The surface that the binder covers is mostly helical, mixing hydrophobic side chains with serines, glycines and a few charged groups. It belongs to a DUF3227 domain-containing protein from a Candidatus Bathyarchaeota archaeon.

The target sequence: MKEEFEAIFEEAVDKGLSIIGSVSKEVILHFMSENYGVKKGSMGSDPSRIHEALMGILGDGARFAEKCILSALCELTGLEPITVKDKGFVEAIREIRRIYEEKRSRSPGI

The starting binder, a nanobody (VHH) of 115 residues: QVQLQESGGGLVQAGGSLRLSCAVSGITSSIILIYWYRQAPGKQRELVAIIRSDGGALYADSAKGRFTISRDNTKNTVYLQMDNLKPEDTAVYYCNAMTWGGPYWGQGTQVTVSS

The two are predicted to dock like this:
């Protein structure tokens, strides 16, 4: 369950950053890895570090990137974007995780 | 739409310096950041440095301590100051813009560092 959500969140990061463009995604991922230690395969465990990295790389542009990531995360978890309206990035992910894991505990077989 | 024009490349001896310029025009309010790539023949392209509109900069390991990215907002120009150049810095250098609508890049400027 914990590892499952972390994999989904990592996929949301990839999909969300791809909305900006594949070349732009590679720029962002490069500095996330080099300067913030955020690497593929382990991104999903630390949403606070993702936020810190996006702010450090993109400054005010981090808001757009985070919006794209949250939109992708809502899509991947079957949640409506209103679920996290008016929440910060880390708080929104925490709330989506809570709802996703609660639904999964009620739906055996997946 | 964003347009980028690089200049300042050329031939320089090892240990020398060059300053690359990137003149930026078009819808500059859409720009999240400006960055430099480089690509040598037969190699994958390599990120060099980024600069945000607020002036914040980050450098790849290969550039740290030798290269400085800066901007002059009155001229809408981004610079890459390259010091203590080495033969392995030989590449085509591209200035690029990250925007809401995807990336834009210039045509590149050749930097050649002789040993």
């Amino acid at each position: 369950m914990k590892e499952e959500f972390e994999a989904i969140f990592e996929e949301a990061v990839d999909k969300g950053l791809s909305i900006i463009g594949s070349v732009s995604k590679e720029v962002i991922l490069h500095f996330m890895s080099e300067n913030y230690g955020v690497k593929k395969g382990s991104m999903g465990s630390d949403p606070s570090r993702i936020h810190e990295a996006l702010m450090g790389i993109l400054g005010d542009g981090a808001r757009f990137a985070e919006k794209c990531i949250l939109s992708a995360l809502c899509e991947l978890t079957g949640l409506e974007p209103i679920t996290v309206k008016d929440k910060g990035f880390v708080e929104a992910i925490r709330e989506i995780r809570r709802i996703y894991e609660e639904k999964r505990s009620r739906s055996p077989g997946i | 739409q964003v347009q980028l024009q690089e200049s300042g490349g050329g031939l320089v001896q090892a240990g020398g310096s060059l300053r690359l310029s990137c003149a930026v025009s078009g819808i500059t309010s859409s720009i999240i950041l400006i960055y430099w790539y480089r690509q040598a023949p037969g190699k994958q392209r390599e990120l060099v440095a980024i600069i945000r509109s607020d002036g914040g900069a980050l450098y790849a390991d290969s550039a740290k301590g030798r290269f400085t990215i800066s901007r002059d907002n009155t001229k809408n120009t981004v610079y890459l100051q390259m010091d203590n150049l080495k033969p392995e810095d030989t590449a085509v250098y591209y200035c690029n813009a990250m925007t809401w609508g995807g990336p834009y890049w210039g045509q590149g400027t050749q930097v050649t560092v002789s040993s």

Residues are numbered sequentially along each chain, not by an antibody scheme. All structures and changes in binding described here are computed, and none is confirmed by measurement. Each trial edits the current lead, the best design so far. At first that is the starting nanobody, which has no reliable placement on the target.

Q: Is changing the binder's leucine 58 to proline, in CDR2, a gain-of-affinity substitution?

A: No, it is predicted to reduce affinity. Neither version docks convincingly, so contacts cannot explain the loss. Proline restricts the backbone and removes an amide hydrogen, which may suit this position poorly.

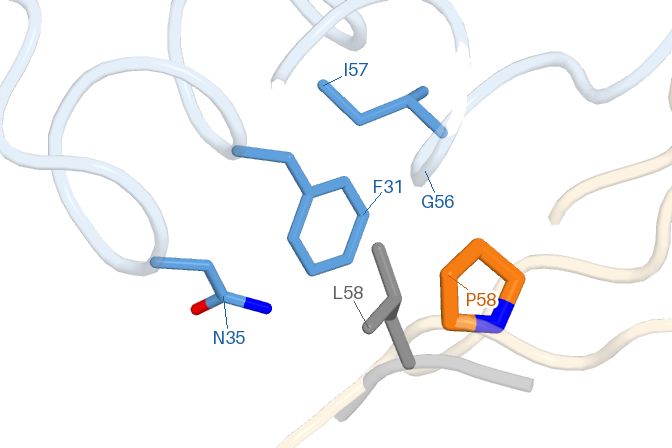
Leucine 58 to proline, with the old side chain in gray, the new one in orange and the target's Phe31, Asn35, Gly56 and Ile57 in blue. In every panel, a dashed line is a polar contact in that particular model; only those that persist from model to model count as bonds in the text.

Q: Does tyrosine 35 to phenylalanine, in CDR1, leave the binder gripping the target better or worse than the current lead?

A: Worse, by prediction. The edit keeps the ring and removes its hydroxyl, but both placements are too uncertain to show what that group does.

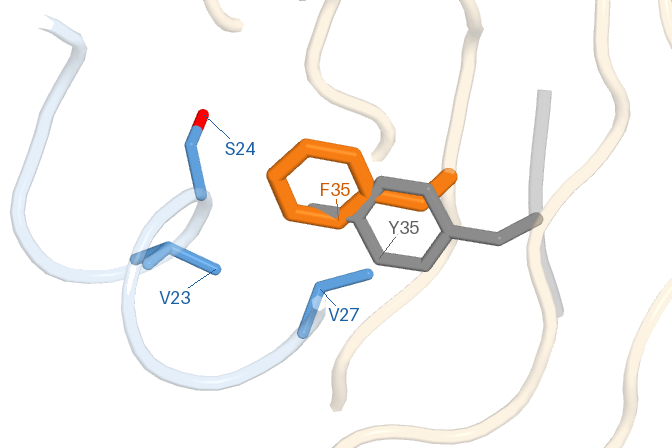
Tyrosine 35 to phenylalanine, with the target's Val23, Ser24 and Val27.

Q: How does proline 103 to lysine, in the binder's CDR3, look for binding?

A: Poor; modelled binding deteriorates. A rigid ring gives way to a flexible, positively charged chain. The binder still finds no settled position, leaving the cause open.

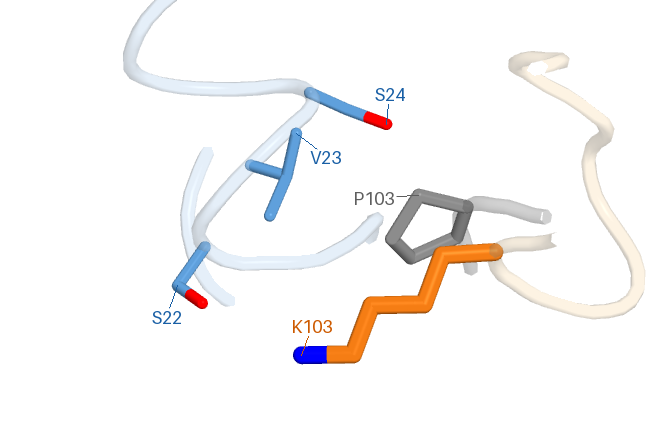
Proline 103 to lysine, with the target's Ser22, Val23 and Ser24.

Q: Is tyrosine 59 to glutamine, in the binder's CDR2, an upgrade or a downgrade?

A: Neither; it is predicted to be a sideways move. The variant does take up a defined position, but Gln59 only grazes the target's Phe31 and Glu34, perhaps too lightly to matter. The starting design remains the current lead.

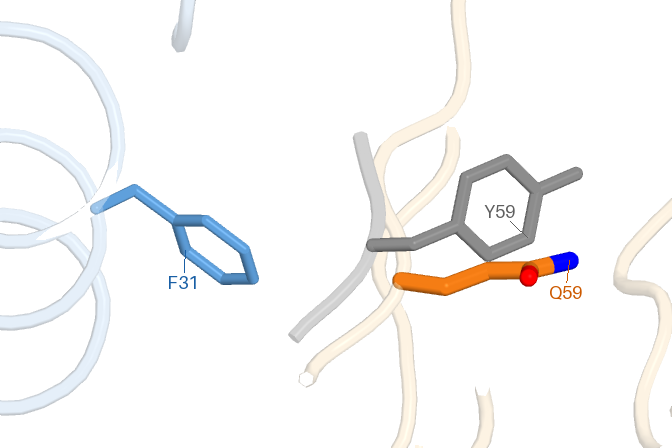
Tyrosine 59 to glutamine, with the target's Phe31.

Q: What is the net effect of changing the binder's arginine 52 to tryptophan, in CDR2?

A: A net loss in computed binding. A charged hydrogen-bond donor becomes a bulky aromatic group, and there are no trustworthy contacts to compare on either side of the edit.

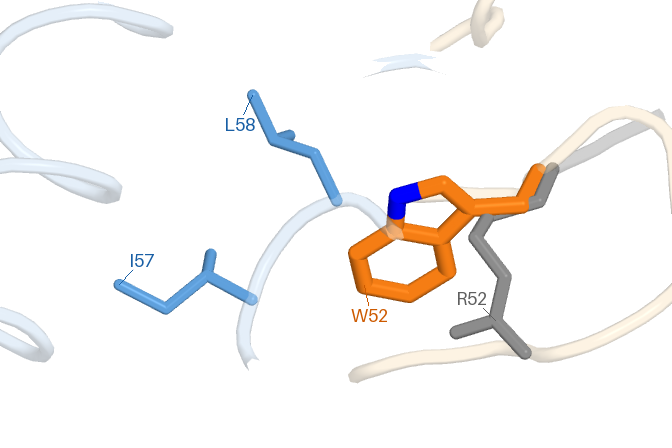
Arginine 52 to tryptophan, with the old binder laid onto the new pose beside the target's Ile57 and Leu58.

Q: Do arginine 52 to isoleucine and leucine 58 to isoleucine, made together in the binder's CDR2, bring a gain in affinity?

A: No, predicted affinity falls. The pair removes a charge and adds branching close to the backbone. The docking stays uncertain, and neither edit can be blamed alone.

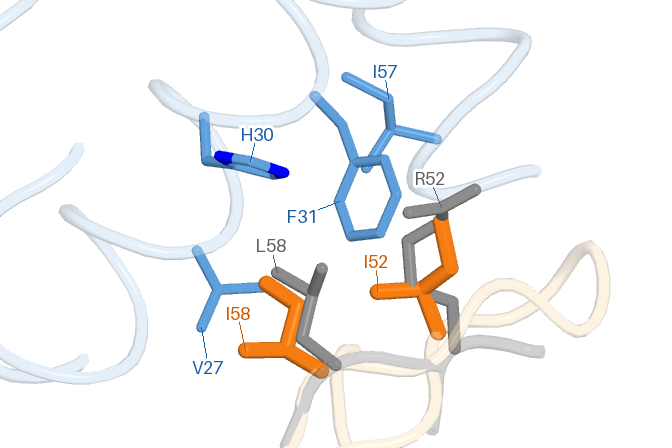
Arginine 52 to isoleucine and leucine 58 to isoleucine, with the old binder laid onto the new pose beside the target's Val27, His30, Phe31 and Ile57.

Q: With methionine 98 to leucine in its CDR3, does the binder hold the target better or worse than the current lead?

A: Worse, according to the prediction. Both residues are hydrophobic, though leucine is shorter and less adaptable. Without a dependable placement, shape is only a possible explanation.

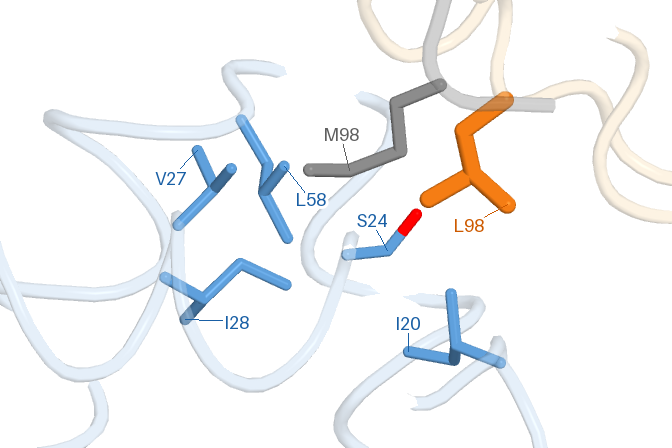
Methionine 98 to leucine, with the target's Ile20, Ser24, Val27, Ile28 and Leu58.

Q: How does tryptophan 100 to leucine, also in the binder's CDR3, look for binding?

A: Promising: predicted binding improves. The previously unsettled binder now has a well-defined position, with Leu100 resting against the target's Phe64. A compact hydrophobic side chain may fit that ring more readily in this design. The edit is carried forward in a new current lead.

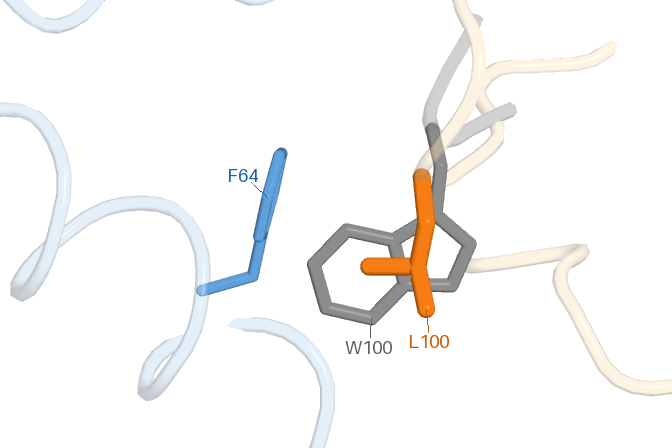
Tryptophan 100 to leucine, with the target's Phe64.

Q: Is the binder's arginine 52 to phenylalanine an upgrade or a downgrade?

A: A large predicted downgrade. In the current lead, Arg52 hydrogen-bonds to the backbone of the target's Gly56 and lies against its Leu58 and Gly59. With Phe52, the binder loses its defined position. Tryptophan and the isoleucine pair also fared worse, which suggests that this spot needs arginine's long, flexible chain and polar tip.

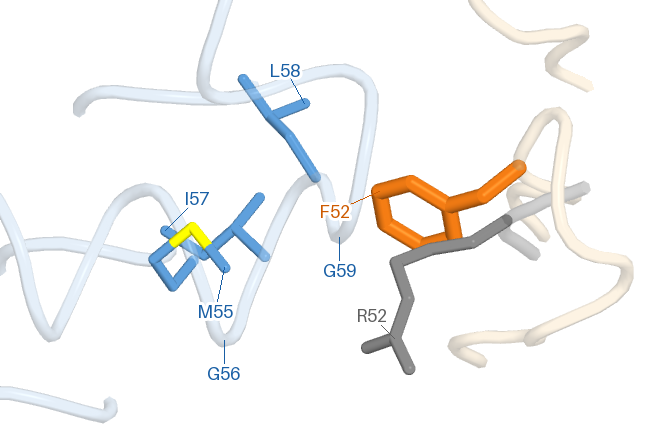
Arginine 52 to phenylalanine, with the target's Met55, Gly56, Ile57, Leu58 and Gly59.

Q: What is the net effect of changing the binder's tyrosine 35 to tryptophan?

A: Essentially none is predicted. Tyr35 sits against the target's Val23 and Val27 and hydrogen-bonds to its Ser24. Trp35 touches the same residues without that bond. Its broader ring may make up the difference, as the smaller phenylalanine perhaps could not in the starting design. Tyr35 stays.

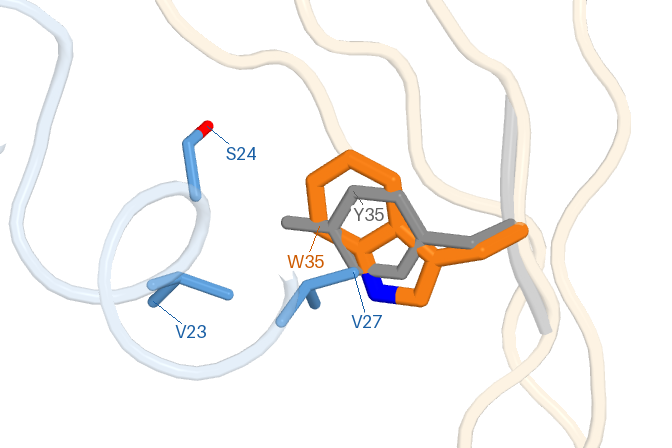
Tyrosine 35 to tryptophan, with the target's Val23, Ser24 and Val27.

Q: Is isoleucine 50 to phenylalanine, in the binder's CDR2, a gain-of-affinity substitution?

A: No, it lowers computed affinity. Ile50 leans on the target's Phe31, whereas the Phe50 variant cannot be placed reliably. Aromatic rings often pair well, but there may be too little room for another here.

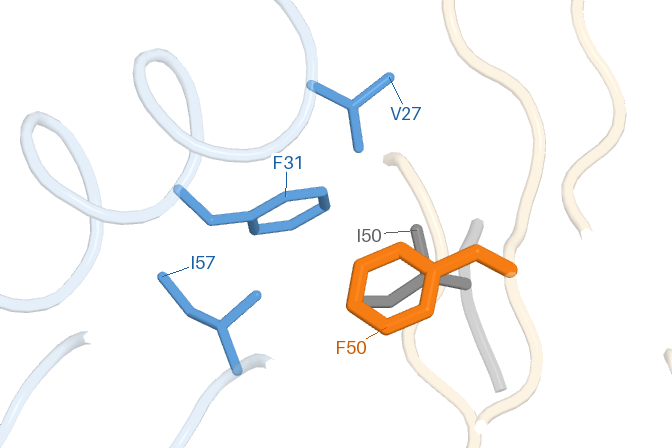
Isoleucine 50 to phenylalanine, with the target's Val27, Phe31 and Ile57.

Q: Does leucine 33 to tyrosine, in CDR1, leave the binder holding the target better or worse than the current lead?

A: Far worse, as modelled. Leu33 makes a hydrophobic contact with the target's Leu58, and with Tyr33 the docking becomes uncertain. A long ring ending in a hydroxyl is probably too large or too polar for this spot.

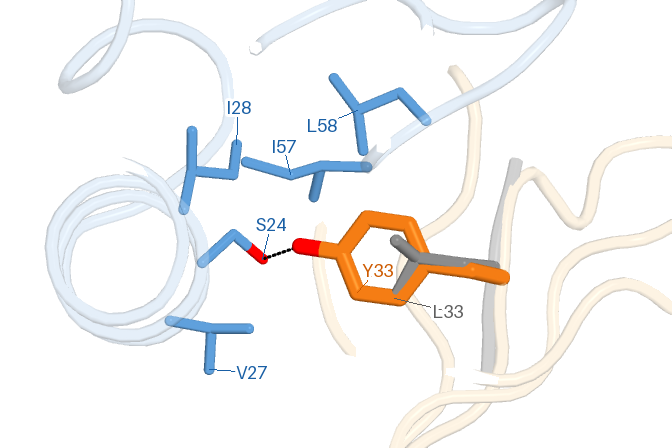
Leucine 33 to tyrosine, with the target's Ser24, Val27, Ile28, Ile57 and Leu58.

Q: How does glycine 102 to alanine, in the binder's CDR3, look for binding?

A: Poor, with binding expected to weaken. Gly102 just brushes the target's Ile20, and the Ala102 variant has no clear placement. So light a contact explains little; the loop may need a backbone shape that glycine adopts more easily.

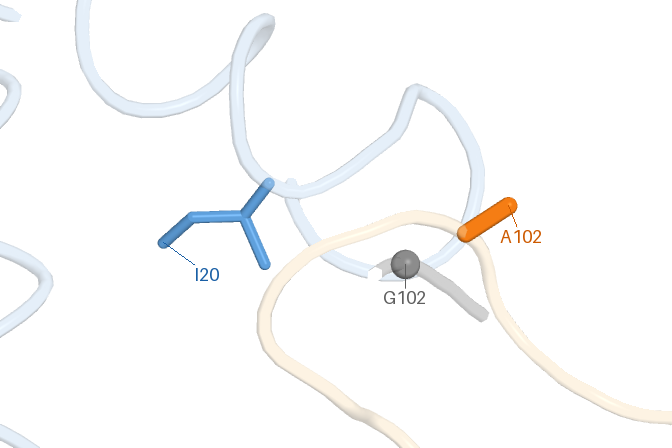
Glycine 102 to alanine, with the target's Ile20.

Q: Is the binder's proline 103 to glutamate an upgrade or a downgrade?

A: A large predicted upgrade. Pro103 only skims the target's Ile20 and Ser24. Glu103 fits against the target's Gly21 and Val23, and hydrogen-bonds to the backbone of Ser22, Val23 and Ser24 as well as to the Ser24 side chain.

These target residues begin a helix, where backbone amides lack their usual partners and welcome a negative charge. Glutamate probably caps that helix end, which would also fit the earlier loss with positively charged lysine. Glu103 joins Leu100 in the current lead.

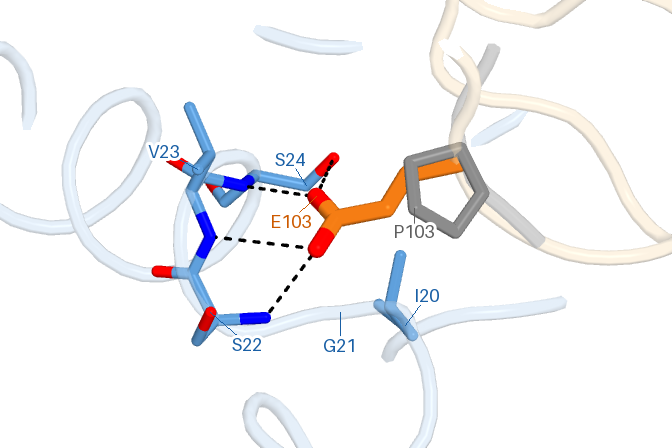
Proline 103 to glutamate, with the target's Ile20, Gly21, Ser22, Val23 and Ser24.

Q: What is the net effect of combining isoleucine 34 to threonine, in the binder's CDR1, with leucine 100 to tryptophan?

A: Predicted binding is about the same. Neither residue at binder position 34 keeps contact with the target, and Trp100 meets the target's Phe64 just as Leu100 does. Leucine's earlier advantage may matter less once Glu103 is present, or Thr34 may compensate; the paired edits cannot separate these possibilities. Neither is kept.

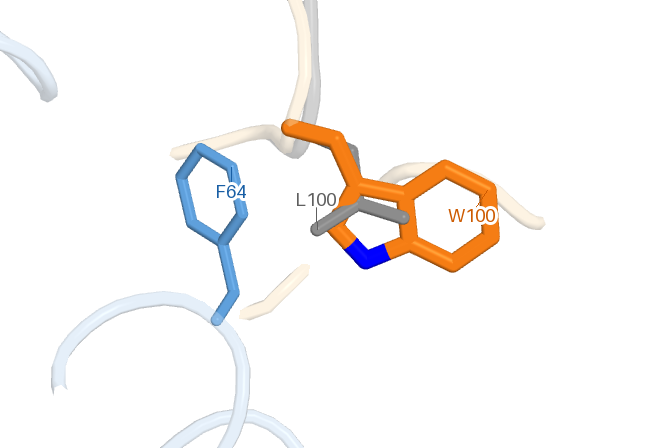
Leucine 100 to tryptophan, with the target's Phe64.

Q: Is isoleucine 32 to methionine, in the binder's CDR1, a gain-of-affinity substitution?

A: No, modelled affinity drops. Ile32 nestles against the target's Leu58, Gly61 and Phe64, while Met32 keeps Gly61 and Phe64 but loses Leu58. Elsewhere, the binder's Met98 gains contact with the target's Val27, and its Tyr35 loses the hydrogen bond to Ser24. The branched isoleucine seems to seat the interface better.

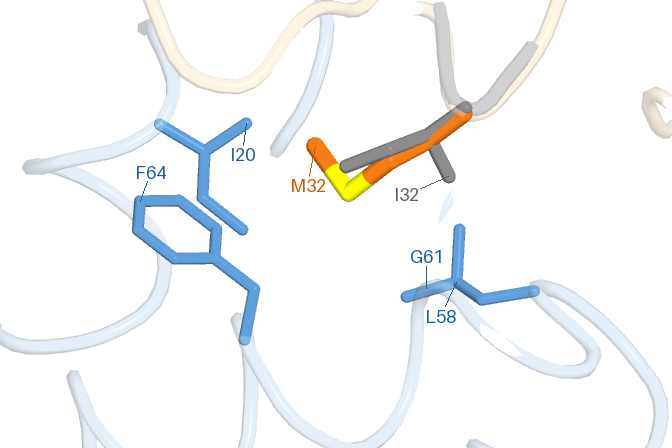
Isoleucine 32 to methionine, with the target's Ile20, Leu58, Gly61 and Phe64.

Q: With threonine 28 to isoleucine and leucine 33 to isoleucine together in its CDR1, does the binder grip the target better or worse than the current lead?

A: Better, by prediction. Binder position 28 has no lasting target contact before or after, and Ile33 touches the target's Leu58 as Leu33 does. The contacts therefore do not explain the gain, and neither edit can take the credit alone. Both are carried forward.

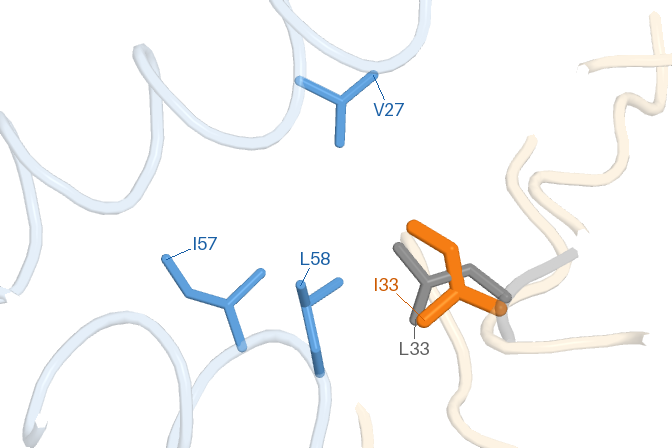
Leucine 33 to isoleucine, with the target's Val27, Ile57 and Leu58.

That design is the best overall, with a confidently modelled interface and far better predicted binding than the start. It carries threonine 28 to isoleucine, leucine 33 to isoleucine, tryptophan 100 to leucine and proline 103 to glutamate.

Its sequence: QVQLQESGGGLVQAGGSLRLSCAVSGIISSIIIIYWYRQAPGKQRELVAIIRSDGGALYADSAKGRFTISRDNTKNTVYLQMDNLKPEDTAVYYCNAMTLGGEYWGQGTQVTVSS

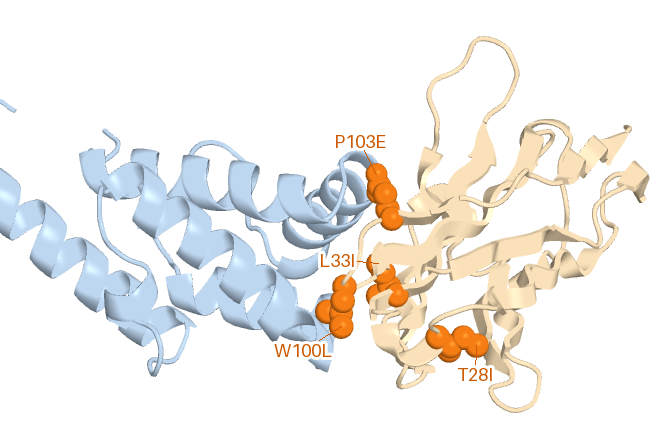
The whole final complex, with the target in pale blue, the binder in pale orange and the side chains that differ from the start as orange spheres.

Q: What does this target want from a binder?

A: The predictions favor moderately sized hydrophobic side chains over most of the site. The binder's Ile32 and Ile33 meet the target's Leu58, and its Ile32 and Leu100 meet Phe64, although tryptophan at 100 can be tolerated alongside Glu103 and Thr34. The binder's Leu47, Ile50 and Leu58 gather around the target's Phe31, while its Met98 reaches Ile20, Ser24, Ile28 and Leu58. Binder position 35 suits tyrosine or tryptophan against the target's Val23 and Val27.

The predictions also favor polar groups that reach exposed target backbone, above all the binder's Glu103 at the helix beginning with Ser22, and also its Arg52 at Gly56. In the framework, Arg45 forms a salt bridge with the target's Glu26, and Asp61 sits near the like charge of the target's Glu34, but no trial tests either.

The binder edits to avoid, on these predictions, are aromatic rings in place of the side chains at 33, 50 and 52, methionine at 32 and alanine at 102. Phenylalanine at 35, proline at 58, leucine at 98 and lysine at 103 are also disfavored, though only on the evidence of designs whose placement is uncertain.